# Shaping a minibinder against a bacterial MaoC-like protein

The target, a bacterial MaoC-like domain-containing protein: MALKKTNADMGPLKLTYDDFKVGYKGSFTKSVTERDNDMFGELSGDMNPIHFDDAVGRKLGFKGRVSNGFVQESRIAAALIETFGSDDTIVVALEKNTRFLKPVYMDDEITATVEVVGRVPALRALKIKAGCVNGDGEQVVATNMTIIIVSPK

The starting design, a helical minibinder of 91 residues: SKMEELYKEVKESLKELIELKEKKDNGDISEEDFKKELERLADEFLKLYDKSKKIFEEWEKNGGDPELKQLRAKIYIKMKHARNIGLELEQ

Predicted structure:
């Protein structure tokens, strides 16, 4: 009820490519749950036992099974839309290069950040520095991306 | 600034709402506790909505300082995210 009011009375959000200067940044926080990890296994078909069997994780020197790296990385996709999405801006990912720096376990809190570090105006492209940190502030994902900002007609 | 303080408040309340949704989806909260927490967060967001409206109006009245435009957009987007979660939870 009360949550339904927030957008209608504040008007539309209209951003353009030119609004996204170097240093423009945002974030998104969502924990990695066992449900997320299980759903990703089913969705992707990646049933690697390192993600589902604590004994396999322990044999490899982890505390137990580890989250599939794509699950915590996916928080970057949410951070992109939370930062660059509007009524007039659609985010299209063109390329990324990702490093998985530390293991992520079930129920770890993940905060994704994205920041504009470069612009290619002729292509309506943004160079993005992105990453994820856990609840202890440790960096677990580092990603460089190029995205395109598209205006709906 | 008022805009920076508002942004911090919205960010924290949205985090709590996301956590509540995760608990609901995972079955990790009783129906009674879920209703209590949802009502509390809805009341918080109503206050944040009213505060946002006043602060955005002041920002526009003062010439729409471009240094604060990014913060306003971040607040707006997070409030929209909260609304979308609320629609899912309040069906």
């Amino acid at each position: 009820m009360a949550l339904k009011k927030t957008n209608a009375d504040m008007g539309p959000l209209k951003l353009t490519y030119d609004d996204f200067k170097v240093g423009y940044k945002g974030s998104f926080t969502k924990s990695v749950t066992e449900r997320d990890n299980d759903m990703f296994g089913e969705l992707s078909g990646d049933m690697n036992p390192i993600h589902f069997d604590d004994a396999v994780g322990r044999k490899l020197g982890f505390k137990g099974r580890v989250s599939n790296g794509f699950v915590q990385e996916s928080r970057i996709a949410a951070a992109l839309i939370e930062t660059f999405g509007s009524d007039d801006t659609i985010v299209v990912a063109l390329e990324k290069n990702t490093r998985f720096l530390k293991p992520v376990y079930m129920d770890d809190e993940i905060t994704a950040t994205v920041e504009v570090v470069g612009r290619v105006p002729a292509l309506r492209a943004l160079k993005i520095k992105a990453g994820c940190v856990n609840g202890d502030g440790e960096q677990v994902v580092a990603t460089n991306m190029t995205i395109i900002i598209v205006s709906p007609k | 600034s008022k805009m920076e303080e508002l942004y911090k408040e919205v960010k924290e309340s949205l985090k709590e709402l996301i956590e509540l949704k995760e608990k609901k989806d995972n079955g990790d909260i009783s129906e009674e506790d879920f209703k209590k927490e949802l009502e509390r967060l809805a009341d918080e967001f109503l206050k944040l909505y009213d505060k946002s409206k006043k602060i955005f109006e002041e920002w526009e009245k003062n010439g729409g300082d471009p240094e604060l435009k990014q913060l306003r957009a971040k607040i707006y987007i997070k409030m929209k995210h909260a609304r979308n979660i609320g629609l899912e939870l309040e069906q």

The site of interest included the target's N-terminal helix, the loop running on through M10, L13 and L15, the stretch from D19 to G26, and another from E82 to D88. All structures and binding outcomes here were computed, and none were measured.

Each mutant was compared with the parent sequence, meaning the best design up to that point. Mutated positions always belong to the binder. The starting design had no reliable pose on the target, so its residues had no assignable contacts.

## The binder's third helix

The first mutant combined K to Q at position 69, Q to G at position 70 and A to V at position 73, all in helix 3. Together they were a non-event for predicted binding. The pose stayed uncertain, and the parent sequence was retained.

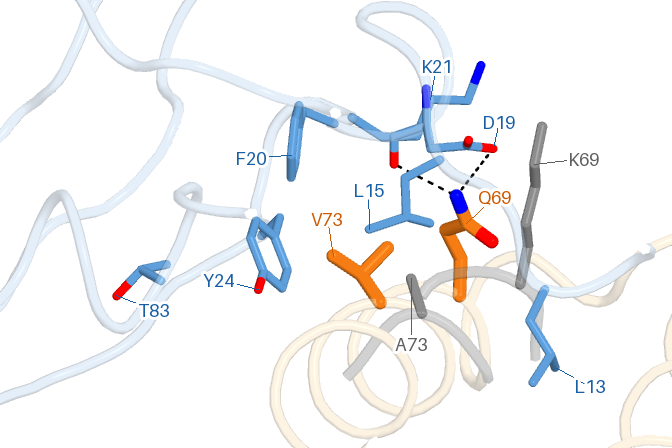
A to V at position 73 and K to Q at position 69 near the target's L15, D19 and Y24, with old side chains gray, new ones orange and target residues blue. These views use one predicted model apiece and draw its polar contacts as dashes; only those that persist from model to model count as bonds in the text.

The next mutant carried only A to V at position 73, where alanine had no known partner. With valine installed, the binder was predicted to be inferior. Valine favors helices less than alanine does, which may have been a cost, but there was no dependable interface to examine.

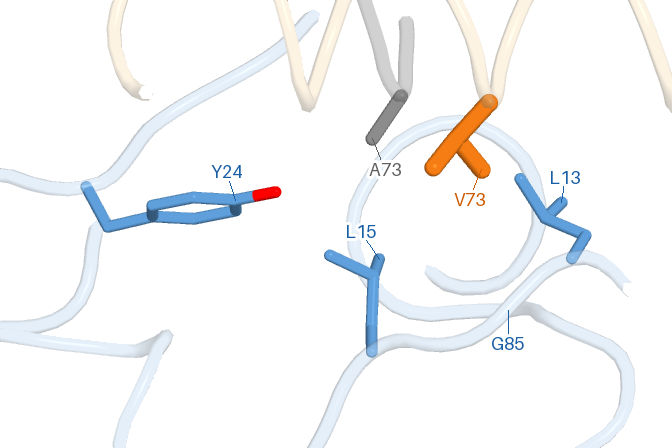
A to V at position 73, with the target's L13, L15 and Y24.

L to I at position 87 changed the branching of another helix 3 residue without defined contacts. Predicted affinity was maintained. This conservative swap left the placement unresolved and was not adopted.

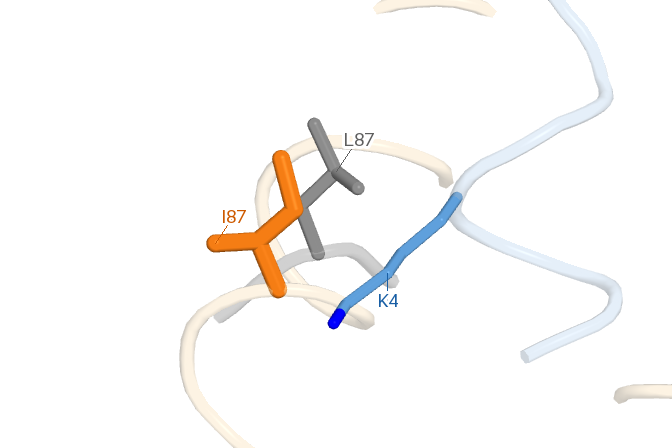
L to I at position 87, with the target's K4.

K to Y at position 74 and M to H at position 79 replaced two flexible helix 3 side chains, neither with a known partner, by rings. The computed verdict was detrimental. No trustworthy pose emerged to show which ring was responsible.

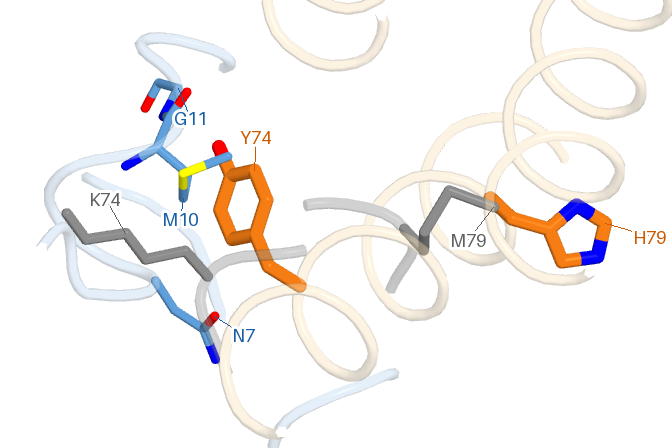
K to Y at position 74 and M to H at position 79 near the target's N7, M10 and G11, with the old binder overlaid on the new pose.

## Positions across the three helices

Y to Q at position 7 and L to N at position 14, both in helix 1, came with G to W at position 86 in helix 3. None of the old residues had assigned contacts. Against the parent sequence, this mutant was expected to bind more weakly. Its placement remained unclear, though replacing two hydrophobic residues with polar ones might have loosened the binder's own fold.

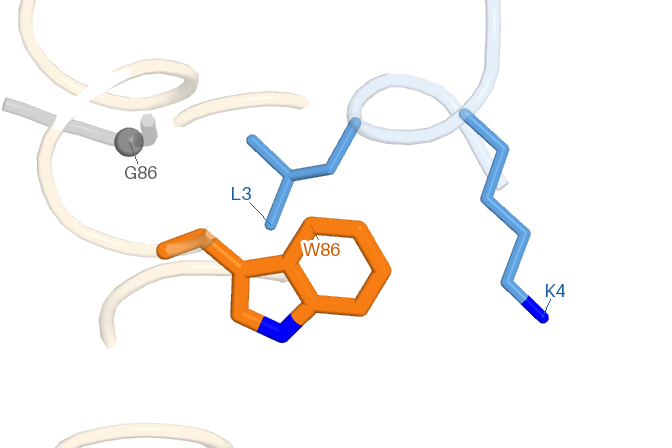
G to W at position 86 near the target's L3 and K4, with the old binder overlaid on the new pose.

Q to E at position 70 and Y to R at position 76 put charges at two helix 3 positions that had no established partners. The mutant lost predicted affinity. It too lacked a credible pose, so neither charge could be blamed individually.

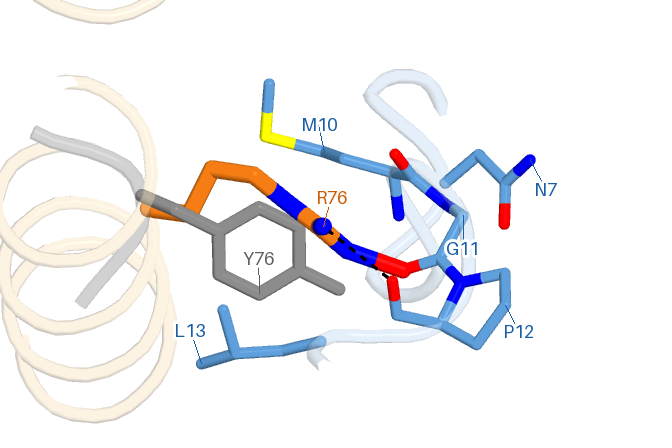
Y to R at position 76, with the target's M10, P12 and L13.

F to A at position 45, in helix 2, was paired with Q to K at position 70, again with no starting contacts to go on. I read the prediction as a loss for binding. Removing a large aromatic group may have cost packing, although the uncertain pose could not confirm this.

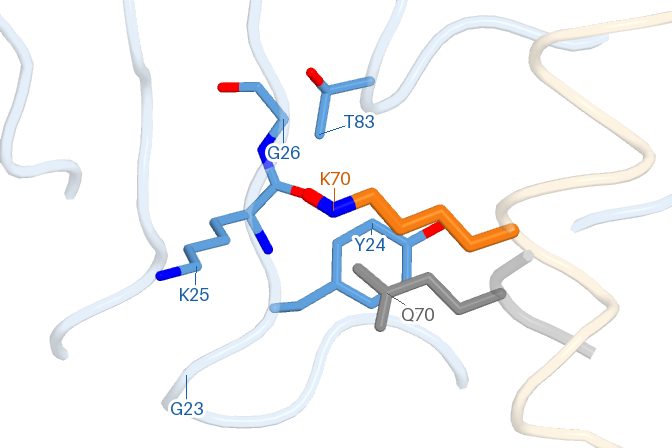
Q to K at position 70, with the target's Y24, K25 and T83.

E to W at position 22, in helix 1, accompanied L to I at position 87. Neither original residue had a defined partner. With both installed, the binder was modelled as inferior and still had no settled placement. Since the isoleucine alone had been neutral, suspicion fell on the tryptophan.

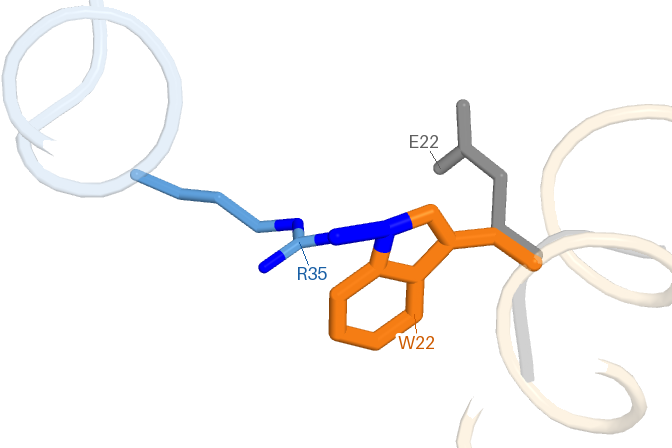
E to W at position 22 near the target's R35, with the old binder overlaid on the new pose.

K to Q at position 69 returned alongside Y to I at position 76, two helix 3 positions without assigned contacts. Predicted affinity increased, and this mutant became the parent sequence. A confident pose appeared, in which binder Q69 hydrogen-bonded to the target's D19 and binder I76 packed against the target's L13 and L15. A compact hydrophobic side chain plausibly suited those leucines better than tyrosine or arginine. The glutamine had been present in an earlier neutral mutant, but isoleucine was never tested alone, so the credit belonged to the pair.

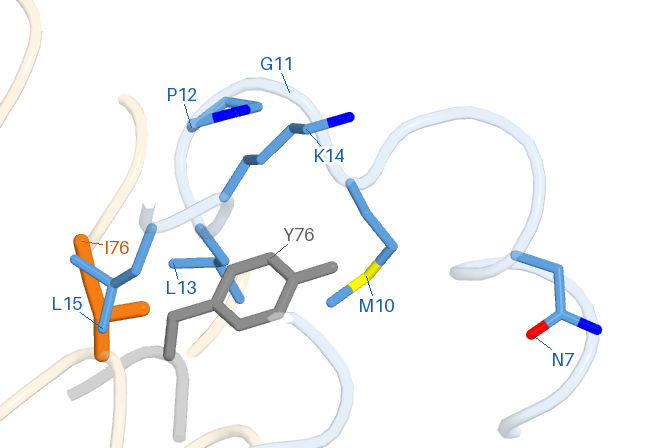
Y to I at position 76, with the target's M10, L13 and L15.

## The contact faces of helices 2 and 3

L to I at position 87 was tried on the new parent sequence, where the leucine lay against the target's L3 and K4. The computed verdict was inconsequential. Isoleucine touched the same two residues, suggesting that this patch accepted either aliphatic shape. Leucine was kept.

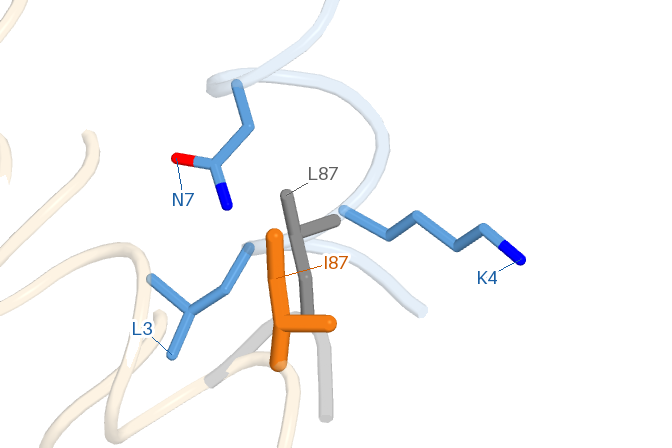
L to I at position 87, with the target's L3, K4 and N7.

L to I at position 46 and Y to S at position 49 both altered helix 2. The leucine had packed against the target's A2 and L3, while the tyrosine had covered its T6, M10 and L13 and hydrogen-bonded to its D9 backbone. Compared with the parent sequence, the mutant was predicted to bind more weakly, and the pose became unreliable again. Serine was probably too small to replace a ring spanning several residues, although the isoleucine may also have contributed.

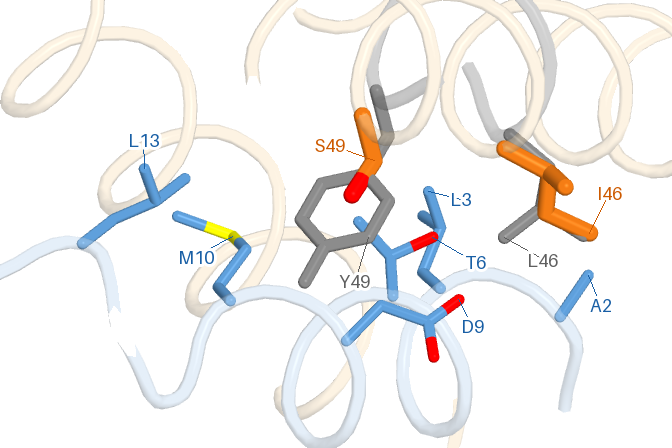
Y to S at position 49 and L to I at position 46, with the target's L3, T6, D9, M10 and L13.

A to V at position 73 was then revisited, with the alanine now touching only the target's Y24. The mutant gained predicted affinity and became the parent sequence. Valine reached the target's L15, D19 and F20 as well as Y24, so its two extra methyl groups apparently filled a largely hydrophobic hollow. The same mutation had been unfavorable in the starting design. Extra bulk presumably paid off only once the helix was seated against that hollow.

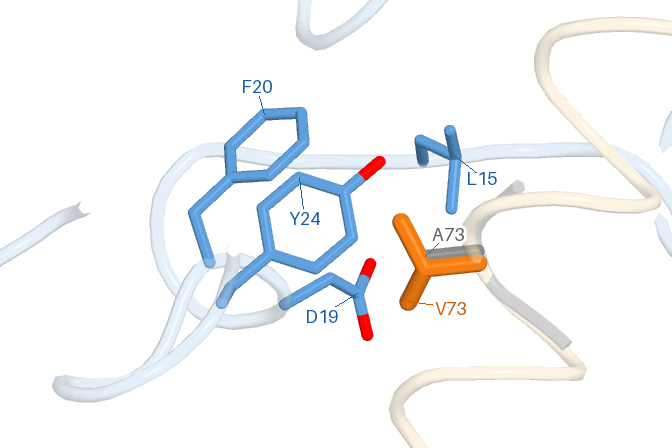
A to V at position 73, with the target's L15, D19, F20 and Y24.

Y to F at position 49 came with Q to G at position 70. In this parent sequence, the tyrosine contacted the target's T6 and L13 and hydrogen-bonded to its D9 backbone, while the glutamine rested on the target's Y24. As I read the prediction, the pair was a gain for binding, and both were carried forward. Phenylalanine gave up the hydrogen bond but packed against the target's T6, D9, M10 and L13, and glycine only grazed its Y24. Together with the serine mutant, this suggested that the ring mattered more than the hydroxyl, though neither mutation here was isolated.

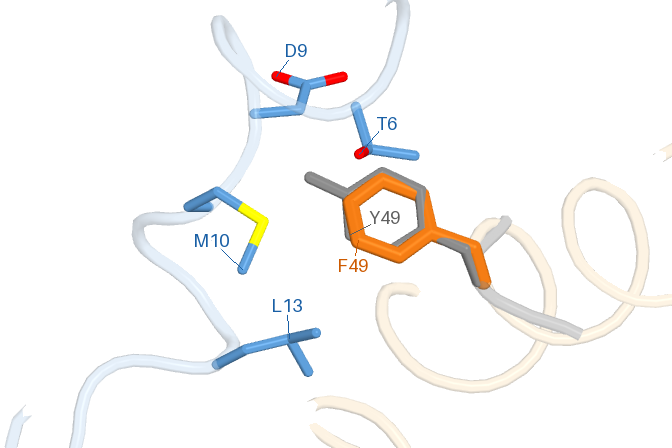
Y to F at position 49, with the target's T6, D9, M10 and L13.

## Around the target's N-terminal helix

R to Y at position 83 was combined with L to R at position 87. The original arginine hydrogen-bonded to the target's T6 and N7 and lay against its M10, and the leucine covered its L3 and K4. With these mutations installed, the binder was predicted to be inferior. Tyrosine touched the target's L3, N7 and M10 and hydrogen-bonded to N7, but no longer to T6. The new arginine kept only the target's L3. Elsewhere, binder L46 gained contact with the target's T6, while binder K53 lost its salt bridge to the target's D9. The lost polar links, or a positive charge placed near the target's K4, could explain the decline.

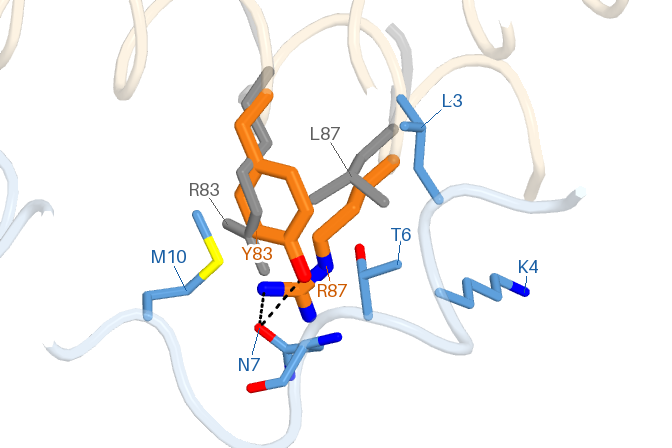
R to Y at position 83 and L to R at position 87, with the target's L3, K4, T6, N7 and M10.

L to F at position 46 was paired with E to D at position 90, near the end of helix 3. The leucine touched the target's L3, and the glutamate packed against its M1 and L3 and hydrogen-bonded to the backbone of its A2 and L3. Predicted affinity decreased. Phenylalanine met the target's A2, K5 and T6 instead of L3. Aspartate bonded to the backbone of the target's first three residues and packed against M1 and A2, but not L3. Binder F49 also lost the target's T6 and D9, and the salt bridge from binder K53 disappeared. The new contacts seemed to come at the price of a shifted helix 2 and poorer coverage of the target's L3.

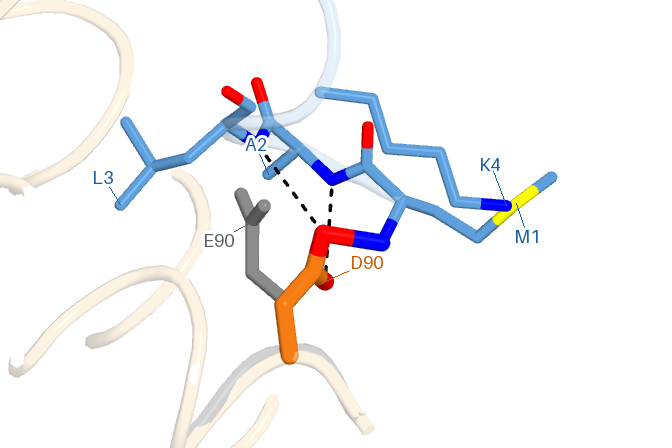
E to D at position 90, with the target's M1, A2, L3 and K4.

F to W at position 45 came with I to V at position 75 and H to K at position 81. The phenylalanine packed against the target's L3, while the two helix 3 residues made no consistent target contact. The computed verdict was beneficial, and all three were kept. Tryptophan spanned the target's L3 and L13, lysine formed a salt bridge with the target's E82, and valine still had no regular partner. Binder K80 gained contact with the target's S86, while binder F56 lost the target's L13. The broader ring and the new charge pair were both plausible contributors, but their effects could not be separated.

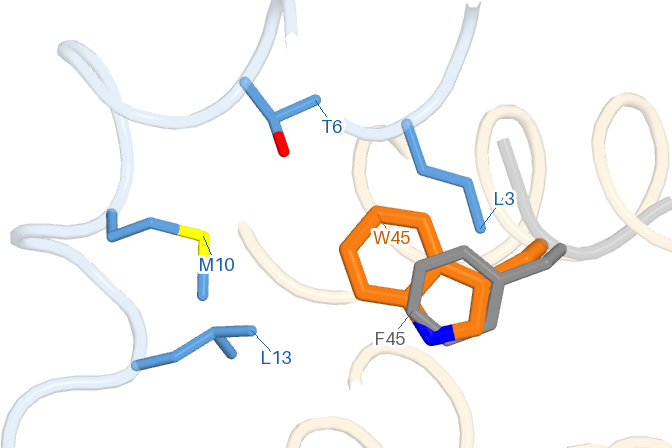
F to W at position 45, with the target's L3, T6, M10 and L13.

## What this target wants from a binder

That mutant was the best design overall, with a confident interface and far better predicted binding than the starting design.

Its sequence: SKMEELYKEVKESLKELIELKEKKDNGDISEEDFKKELERLADEWLKLFDKSKKIFEEWEKNGGDPELQGLRVKVIIKMKKARNIGLELEQ

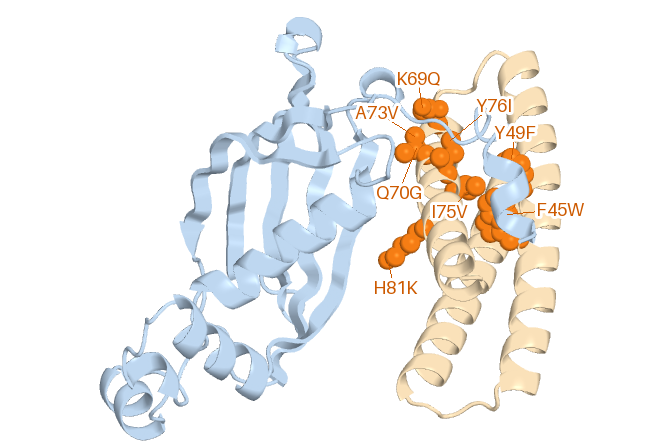
The final complex, with the target pale blue, the binder pale orange and side chains that differ from the start shown as orange spheres.

The predictions favored a hydrophobic center built from binder helices 2 and 3. Aromatic rings at positions 45 and 49 covered the target's L3, M10 and L13, with binder A42, L46 and L87 also gathered around that L3. Branched aliphatic residues at positions 73, 76 and 77 met the target's L15 and its hydrophobic neighbors, and binder M79 added to the cover on the target's L13.

Around this center, the models favored polar partners for an acidic rim. Binder K53 paired with the target's D9, Q69 and R72 with its D19, K81 with its E82, and K80 with its D87 and D88. Binder R83 hydrogen-bonded to the target's T6 and N7, and binder E90 to its N-terminal backbone. Several of these binder residues were never varied, so their roles rested on the modelled contacts alone.

The predictions argued against removing the rings at 45 or 49, putting arginine at 76 or 87, or replacing L46, R83 or E90 in the ways tried, although each warning came from a combined mutant. They favored valine at 73 only once the binder had a defined pose, so a mutation was best judged in the sequence that would carry it.